# Refining a minibinder against a bacterial cupin

The starting design is a 70-residue, three-helix minibinder that sits mainly against loops of its target, a bacterial Cupin 2 conserved barrel domain-containing protein. Every structure and outcome here is computed, and none is measured.

Target: MAEDLRDEVHAMADLNIKHQDEADETREFADKGRVEIFDLDGSKMGLVRMEPGWRWSVHVKPQMGTERCMAHHLGYCAAGRMKIRMESGEEGEIGPGDTFSISPGHDAWVEGDEAFVAVDFGAPEAFARKAPPAEAAPPPIH

Starting binder: QRRNRTPREEYTYEVMRREVFRQLKKKLPGISDETAQEAAEWIMDESMDEGLLDWLDVQEKIEAFVAANQ

Predicted complex (target, then binder):
Amino acid sequence: MAEDLRDEVHAMADLNIKHQDEADETREFADKGRVEIFDLDGSKMGLVRMEPGWRWSVHVKPQMGTERCMAHHLGYCAAGRMKIRMESGEEGEIGPGDTFSISPGHDAWVEGDEAFVAVDFGAPEAFARKAPPAEAAPPPIH
Amino acid sequence: QRRNRTPREEYTYEVMRREVFRQLKKKLPGISDETAQEAAEWIMDESMDEGLLDWLDVQEKIEAFVAANQ
């Protein structure tokens, strides 16, 4: 019993290496984009590829049901350019070599003719994922 | 005790709270604005107290609230 538990914990907590073709989940957005999600000992990482013409409010919003993307993004852009518009009205552009942090409440679109390629360390599993079925919960205070 | 929130955390709280309100009004069409606002605040306060704000966690709370109040 104790030996079995130690073996299981050791295997789960050791070195975890995955090739890019070993994603644990793949989320696709029509033919315009993809996020491949890797579970590395409970830490999630996303490999993002969005083609020219991709826009969250066009290709993702119909599936998500929120007004804007509510994911946290923390990442690094390897290629391409992505425009970001926050609910506040603030806009920015992410390009090759940029690190970025994007708060919830945004729209985003690929700018130019090159695919946007990035690694996302924030909350990649929240990107385009619908909530699981509801469970019973306490009612509000009032 | 409740810790001080950074400006980014306060921004995220408010953006998410507004989206929660919108979801509650959409999913419970008979809910009053006052009740939807109070529920949205409750959901966001619970999420913040449990850790960093994560929309998937907030969505679970929305769906649970909706199920309990249909």
């Amino acid at each position: 019993m104790a030996e079995d538990l130690r073996d299981e914990v050791h295997a789960m907590a050791d070195l975890n290496i995955k090739h890019q073709d070993e994603a644990d989940e793949t989320r696709e957005f029509a033919d315009k984009g993809r996020v491949e999600i890797f579970d590395l000992d409970g830490s999630k990482m996303g490999l993002v590829r969005m083609e020219p013409g991709w826009r969250w409010s066009v290709h993702v919003k119909p599936q998500m049901g929120t007004e804007r993307c509510m994911a946290h993004h923390l990442g690094y852009c390897a290629a391409g350019r992505m425009k970001i518009r926050m609910e506040s009205g603030e806009e920015g552009e992410i390009g090759p070599g940029d690190t970025f942090s994007i708060s919830p409440g945004h729209d985003a679109w690929v700018e130019g003719d090159e695919a946007f390629v990035a690694v996302d360390f924030g909350a990649p599993e929240a990107f385009a994922r619908k909530a699981p079925p509801a469970e019973a919960a306490p009612p509000p205070i009032h | 005790q409740r810790r001080n929130r950074t400006p980014r955390e306060e921004y995220t709280y408010e953006v998410m709270r507004r989206e929660v309100f919108r979801q509650l009004k959409k999913k419970l069409p008979g809910i009053s604005d006052e009740t939807a606002q109070e529920a949205a605040e409750w959901i966001m306060d619970e999420s913040m107290d449990e850790g960093l704000l994560d929309w998937l966690d907030v969505q679970e709370k929305i769906e649970a609230f909706v199920a309990a109040n249909q």

Helix 1 lies across target T66, M70 and P104, with binder R18 forming a salt bridge to target E87. Helix 3 also meets target T66 and M70, and both helices 2 and 3 reach the target's proline-rich tail. Each mutant makes swaps in the incumbent, the best binder so far.

## 1. Q23->L, W55->N, L56->R, F65->I

Binder Q23 hydrogen-bonds to the target G65 backbone, W55 covers target T66 and M70, L56 meets target A126 and R129, and F65 has no lasting partner. What does replacing all four do?

Prediction: Computed binding goes down sharply, and no reliable pose emerges. Losing the broad tryptophan ring may contribute, but no swap is isolated.

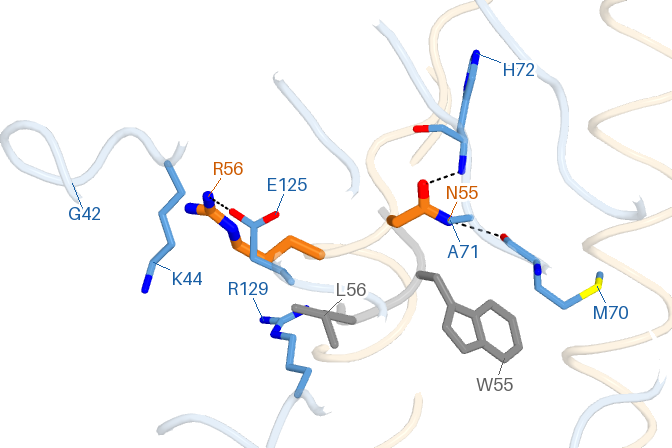
L56->R and W55->N near target M70, H72 and R129, with old side chains gray, new ones orange and target residues blue. Dashes in these pictures mark polar contacts in a single prediction; some don't hold up in repeat predictions, and the text doesn't count them.

## 2. R8->T, E19->N

Binder R8 hydrogen-bonds to target S101 and S103. Binder E19 lies against target T66 and M70 and hydrogen-bonds to the target E67 backbone. How do shorter, neutral residues fare?

Prediction: The pair is predicted to be very harmful. The binder cannot be placed with confidence, perhaps because neither replacement reaches those partners.

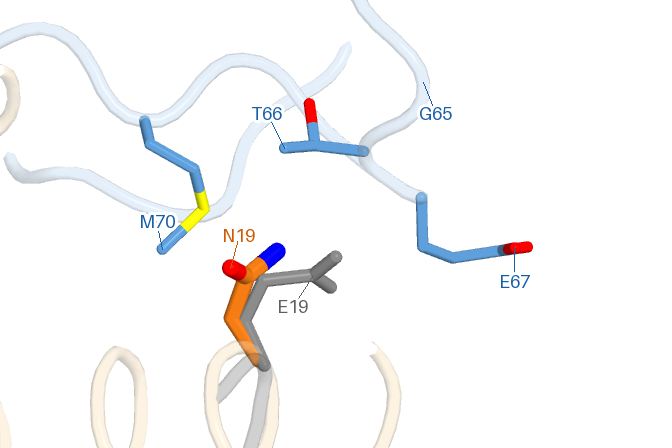
E19->N overlaid on the incumbent's pose, beside target T66, E67 and M70.

## 3. E19->D, D54->R, L56->M, A64->K

Binder E19 holds the target E67 backbone, L56 meets target A126 and R129, A64 skims the tail, and D54 lacks a regular contact. What follows from these swaps?

Prediction: Predicted binding is greatly reduced. D19 keeps the glutamate's contacts and M56 meets target K130, but binder Q23 loses its hydrogen bond. R54 touches target E125 while approaching target K130, so repulsion between positive charges may contribute.

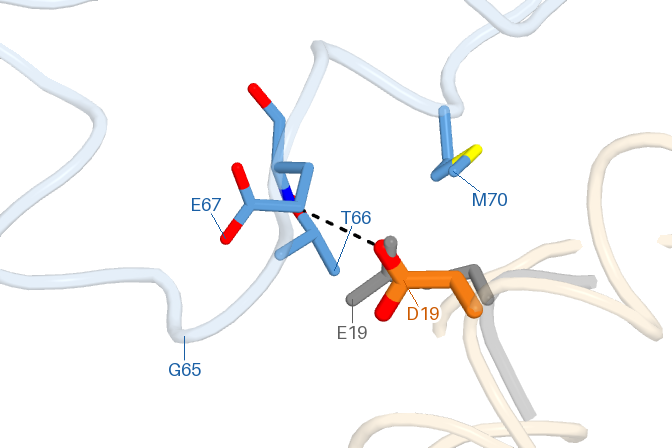
E19->D beside target T66, E67 and M70.

## 4. R8->A, V15->A, M16->K, Q59->E

Binder R8 bonds to two target serines, M16 rests on target M70 and P104, V15 grazes that patch, and Q59 brushes target A131. How does this mutant compare?

Prediction: It is predicted to diminish binding. A8 loses the serines, A15 and E59 make only faint contact, and K16 keeps the methionine's partners. Lost hydrogen bonds or a charge on a nonpolar patch could be responsible.

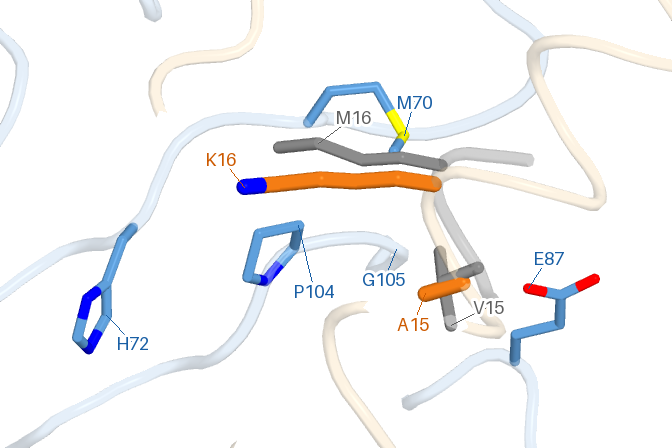
M16->K and V15->A near target M70, E87 and P104.

## 5. L56->M, F65->M

Binder L56 touches target A126 and R129, while F65 is unengaged. What do two flexible methionines do?

Prediction: Predicted binding is essentially unchanged. The pose shifts, M56 disengages, and M65 meets target P138 and P139. Binder I31 and T35 reach target I141, and binder R22 forms a salt bridge with target E67, but the added contacts bring no net advantage.

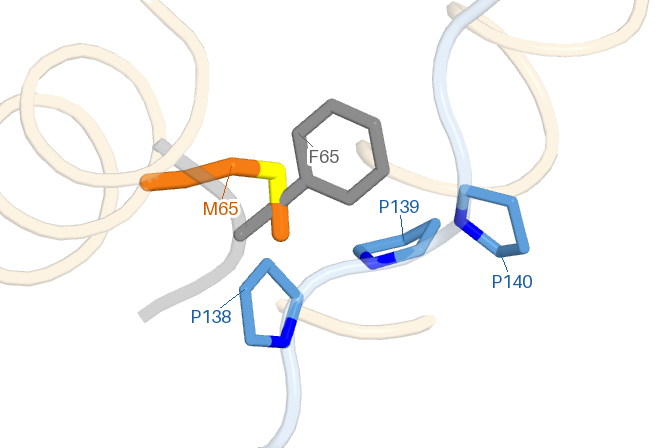
F65->M beside target P138, P139 and P140.

## 6. L56->A, Q59->W

What if binder L56, against target A126 and R129, shrinks while Q59, grazing target A131, grows?

Prediction: The swaps are predicted to be harmless. A56 loses contact and W59 only brushes target M64 and T66, suggesting that the leucine is dispensable.

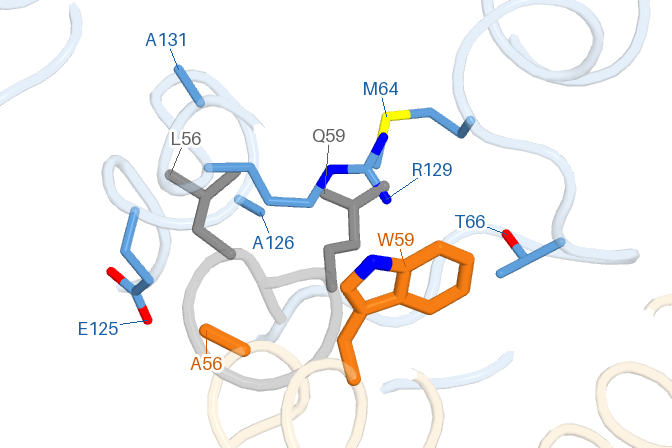
L56->A and Q59->W near target M64, T66, A126 and R129.

## 7. W55->F, Q59->K, E63->R, F65->W

Binder W55 covers target T66 and M70, Q59 and E63 skim the tail, and F65 is unengaged. How does helix 3 respond to different rings and more positive charge?

Prediction: Computed binding goes down steeply, leaving no trustworthy pose. Both mutants lacking W55 fare badly, which suggests that its ring matters, though each carries other swaps.

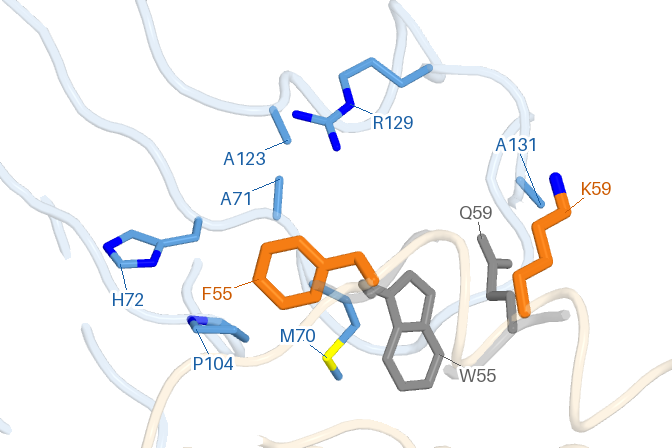
W55->F and Q59->K near target M70, H72 and R129.

## 8. Y11->H, R22->Y

Binder Y11 leans on target M86 and S103, and R22 on target E67. What happens when one tyrosine goes and another arrives?

Prediction: Predicted binding is reduced. Y22 keeps target E67 and adds a hydrogen bond to it, but H11 disengages, which is the likelier cost.

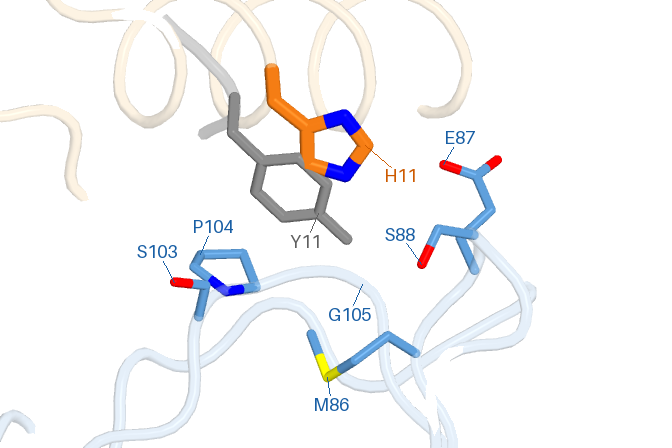
Y11->H beside target M86, E87 and S103.

## 9. R8->K, D54->E

Binder R8 bonds to target S101 and S103, while loop residue D54 has no consistent partner. Do swaps that preserve charge matter?

Prediction: They are predicted to boost binding, and this mutant replaces the starting design as incumbent. K8 only grazes the serines and E54 nears the like-charged target E125, so local contacts do not explain the gain. Elsewhere, binder T12 loosens from target P104, while binder T35 and F65 gain possibly useful contact with target I141.

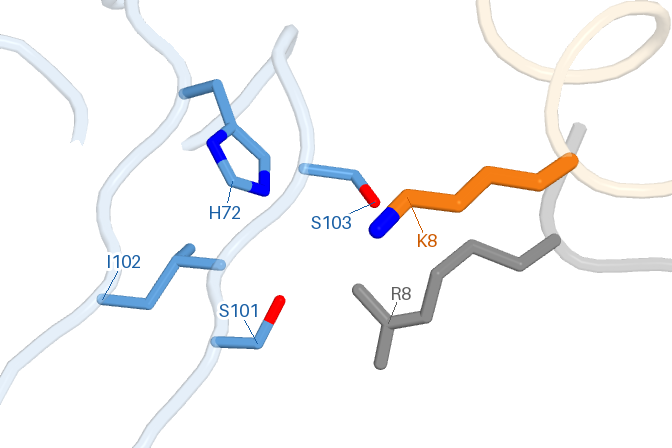
R8->K near target H72, S101 and S103.

## 10. Q1->G, T12->D

Binder Q1 is uninvolved in the interface, and T12 now just brushes target P104. What do glycine and aspartate change?

Prediction: Computed binding holds level, so neither swap is kept. G1 remains free, and D12 settles against target P104 without evident benefit.

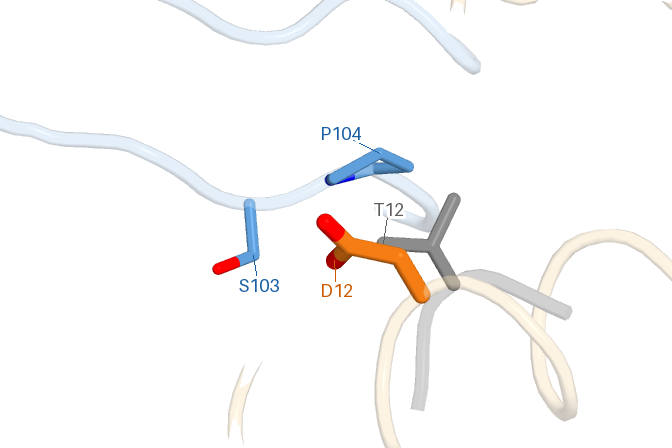
T12->D beside target S103 and P104.

## 11. M48->F, L56->P

Binder M48 has no regular partner, and L56 rests on target R129. How do an aromatic ring and a proline fare?

Prediction: Predicted binding is about the same, and the incumbent stays. Neither new residue holds the target, though binder F65 gains target P139. Proline probably fits because it sits in the first turn of helix 3, where its missing backbone NH costs little.

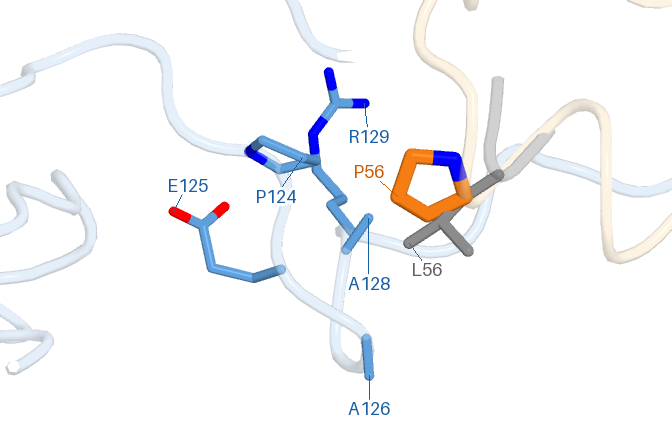
L56->P near target E125, A126 and R129.

## 12. L56->P, I62->V

What if the same proline swap, beside target R129, accompanies a trim of binder I62, which has no lasting target contact?

Prediction: This pair is predicted to be harmless but no better, and is not kept. P56 meets target A126 and V62 stays unengaged, while binder W42 and F65 lose target P138 at no apparent net cost.

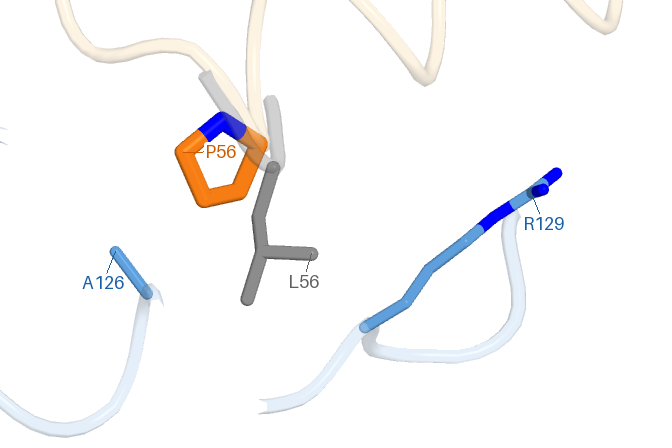
L56->P beside target A126 and R129.

## 13. T12->D, M16->Y

Binder T12 grazes target P104, and M16 lies over target M70 and P104. What do aspartate and tyrosine do together?

Prediction: Computed binding goes up, and both swaps enter the incumbent. Y16 keeps those partners and hydrogen-bonds to the target M70 backbone, while binder D12 and V15 close on target P104. Since T12->D makes little difference in mutant 10, the tyrosine is the likelier source, perhaps through its broad ring.

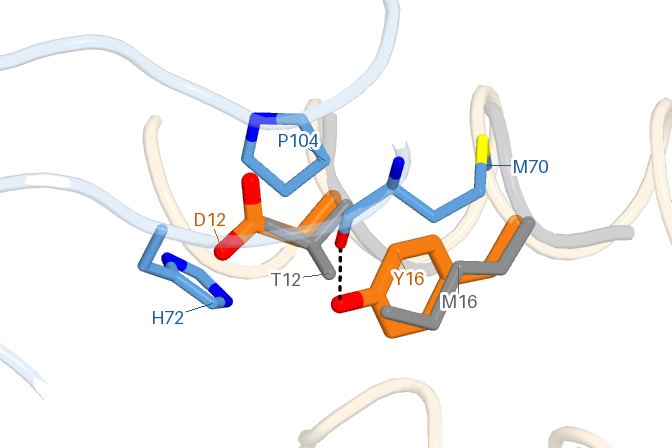
M16->Y and T12->D near target M70, H72 and P104.

## 14. E19->Y, A64->V

Binder E19 spans target T66 and M70 and bonds to the target E67 backbone, while A64 skims the tail. What does extra bulk do here?

Prediction: It is predicted to diminish binding severely, with no dependable pose. Tyrosine may fit poorly where glutamate meets the loop backbone, though V64 could share the blame.

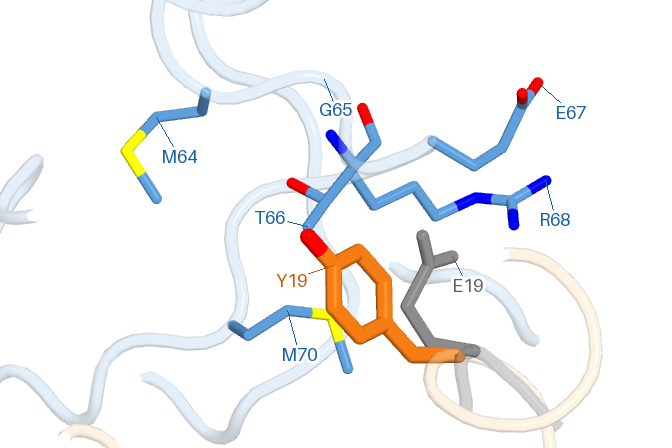
E19->Y overlaid on the incumbent's pose, near target T66, E67 and M70.

## 15. K26->A, S47->A, L56->P, E63->N

Binder K26 hydrogen-bonds to the target G65 backbone, L56 meets target R129 and A131, E63 brushes the tail, and S47 is unengaged. Where does this combination lead?

Prediction: Predicted binding is improved, and all four swaps carry forward. P56 nestles against target A126 and R129, the other three make no sustained contact, and binder Y16 and Q23 lose their bonds to the target backbone. These contacts leave the gain unexplained.

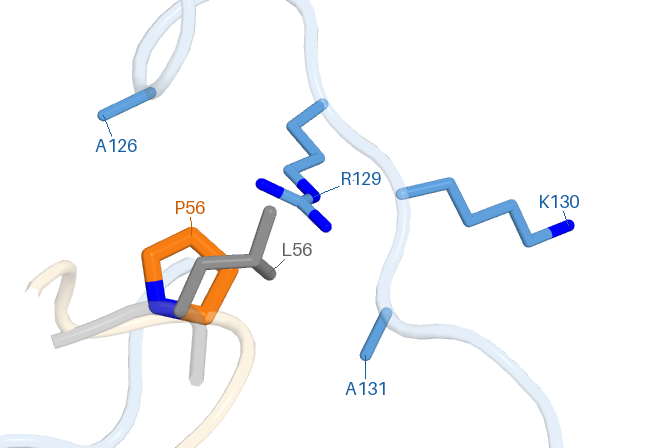
L56->P beside target A126, R129 and A131.

## 16. L53->Y, E60->A

Binder L53 grazes target H72, and E60 rests on target P132. What comes of enlarging one and shortening the other?

Prediction: Computed binding hardly moves, and the incumbent stands. Y53 still only grazes the histidine, and A60 lightly touches target A131 and P132, suggesting that the glutamate contributes little.

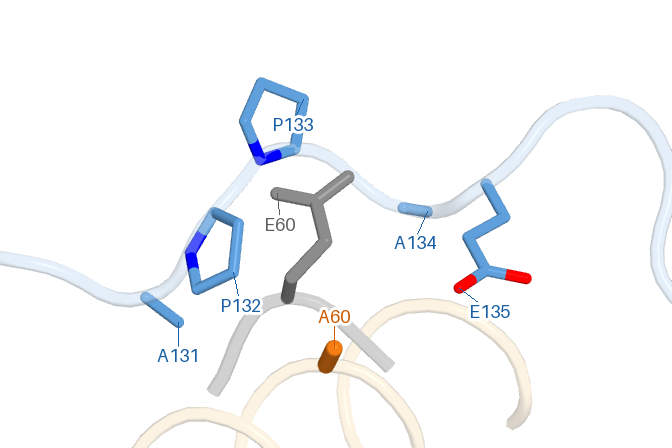
E60->A near target A131, P132 and P133.

## What this target wants from a binder

Mutant 15 is the overall best, with predicted binding greatly improved over the start and a confidently modelled interface. It carries R8->K, T12->D, M16->Y, K26->A, S47->A, D54->E, L56->P and E63->N.

Final binder: QRRNRTPKEEYDYEVYRREVFRQLKAKLPGISDETAQEAAEWIMDEAMDEGLLEWPDVQEKINAFVAANQ

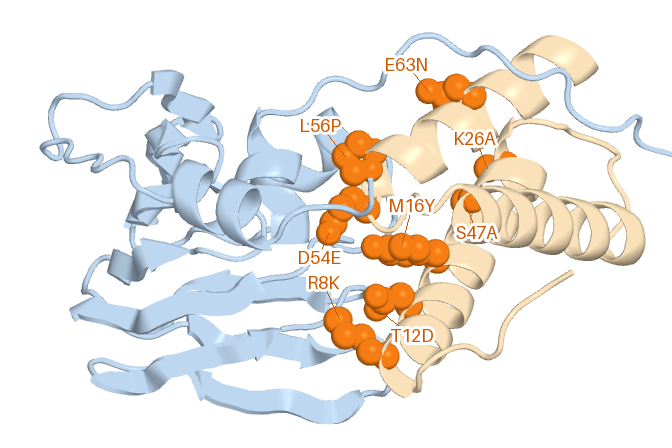
The final complex, with the target pale blue, the binder pale orange and side chains that differ from the start as orange spheres.

The predictions favor nonpolar cover over target T66, M70 and P104, supplied by binder V15 and the large rings of Y16 and W55. Around it, they favor tyrosine at binder position 11, against target S103, and glutamate at 19, reaching the target E67 backbone.

Polar side chains complete the modelled interface: binder K8, D12 and E54 hydrogen-bond to target H72, while binder R18 and D57 form salt bridges with target E87 and R129, respectively. Aromatic binder residues W42 and F65 lie against the tail's prolines, and position 56 accepts several uncharged residues, including proline.

The predictions disfavor mutants that replace binder E19 or W55, shorten position 8 to alanine or threonine, or put histidine at 11 or lysine at 16. Each of those swaps comes with others, so these cautions remain inferences.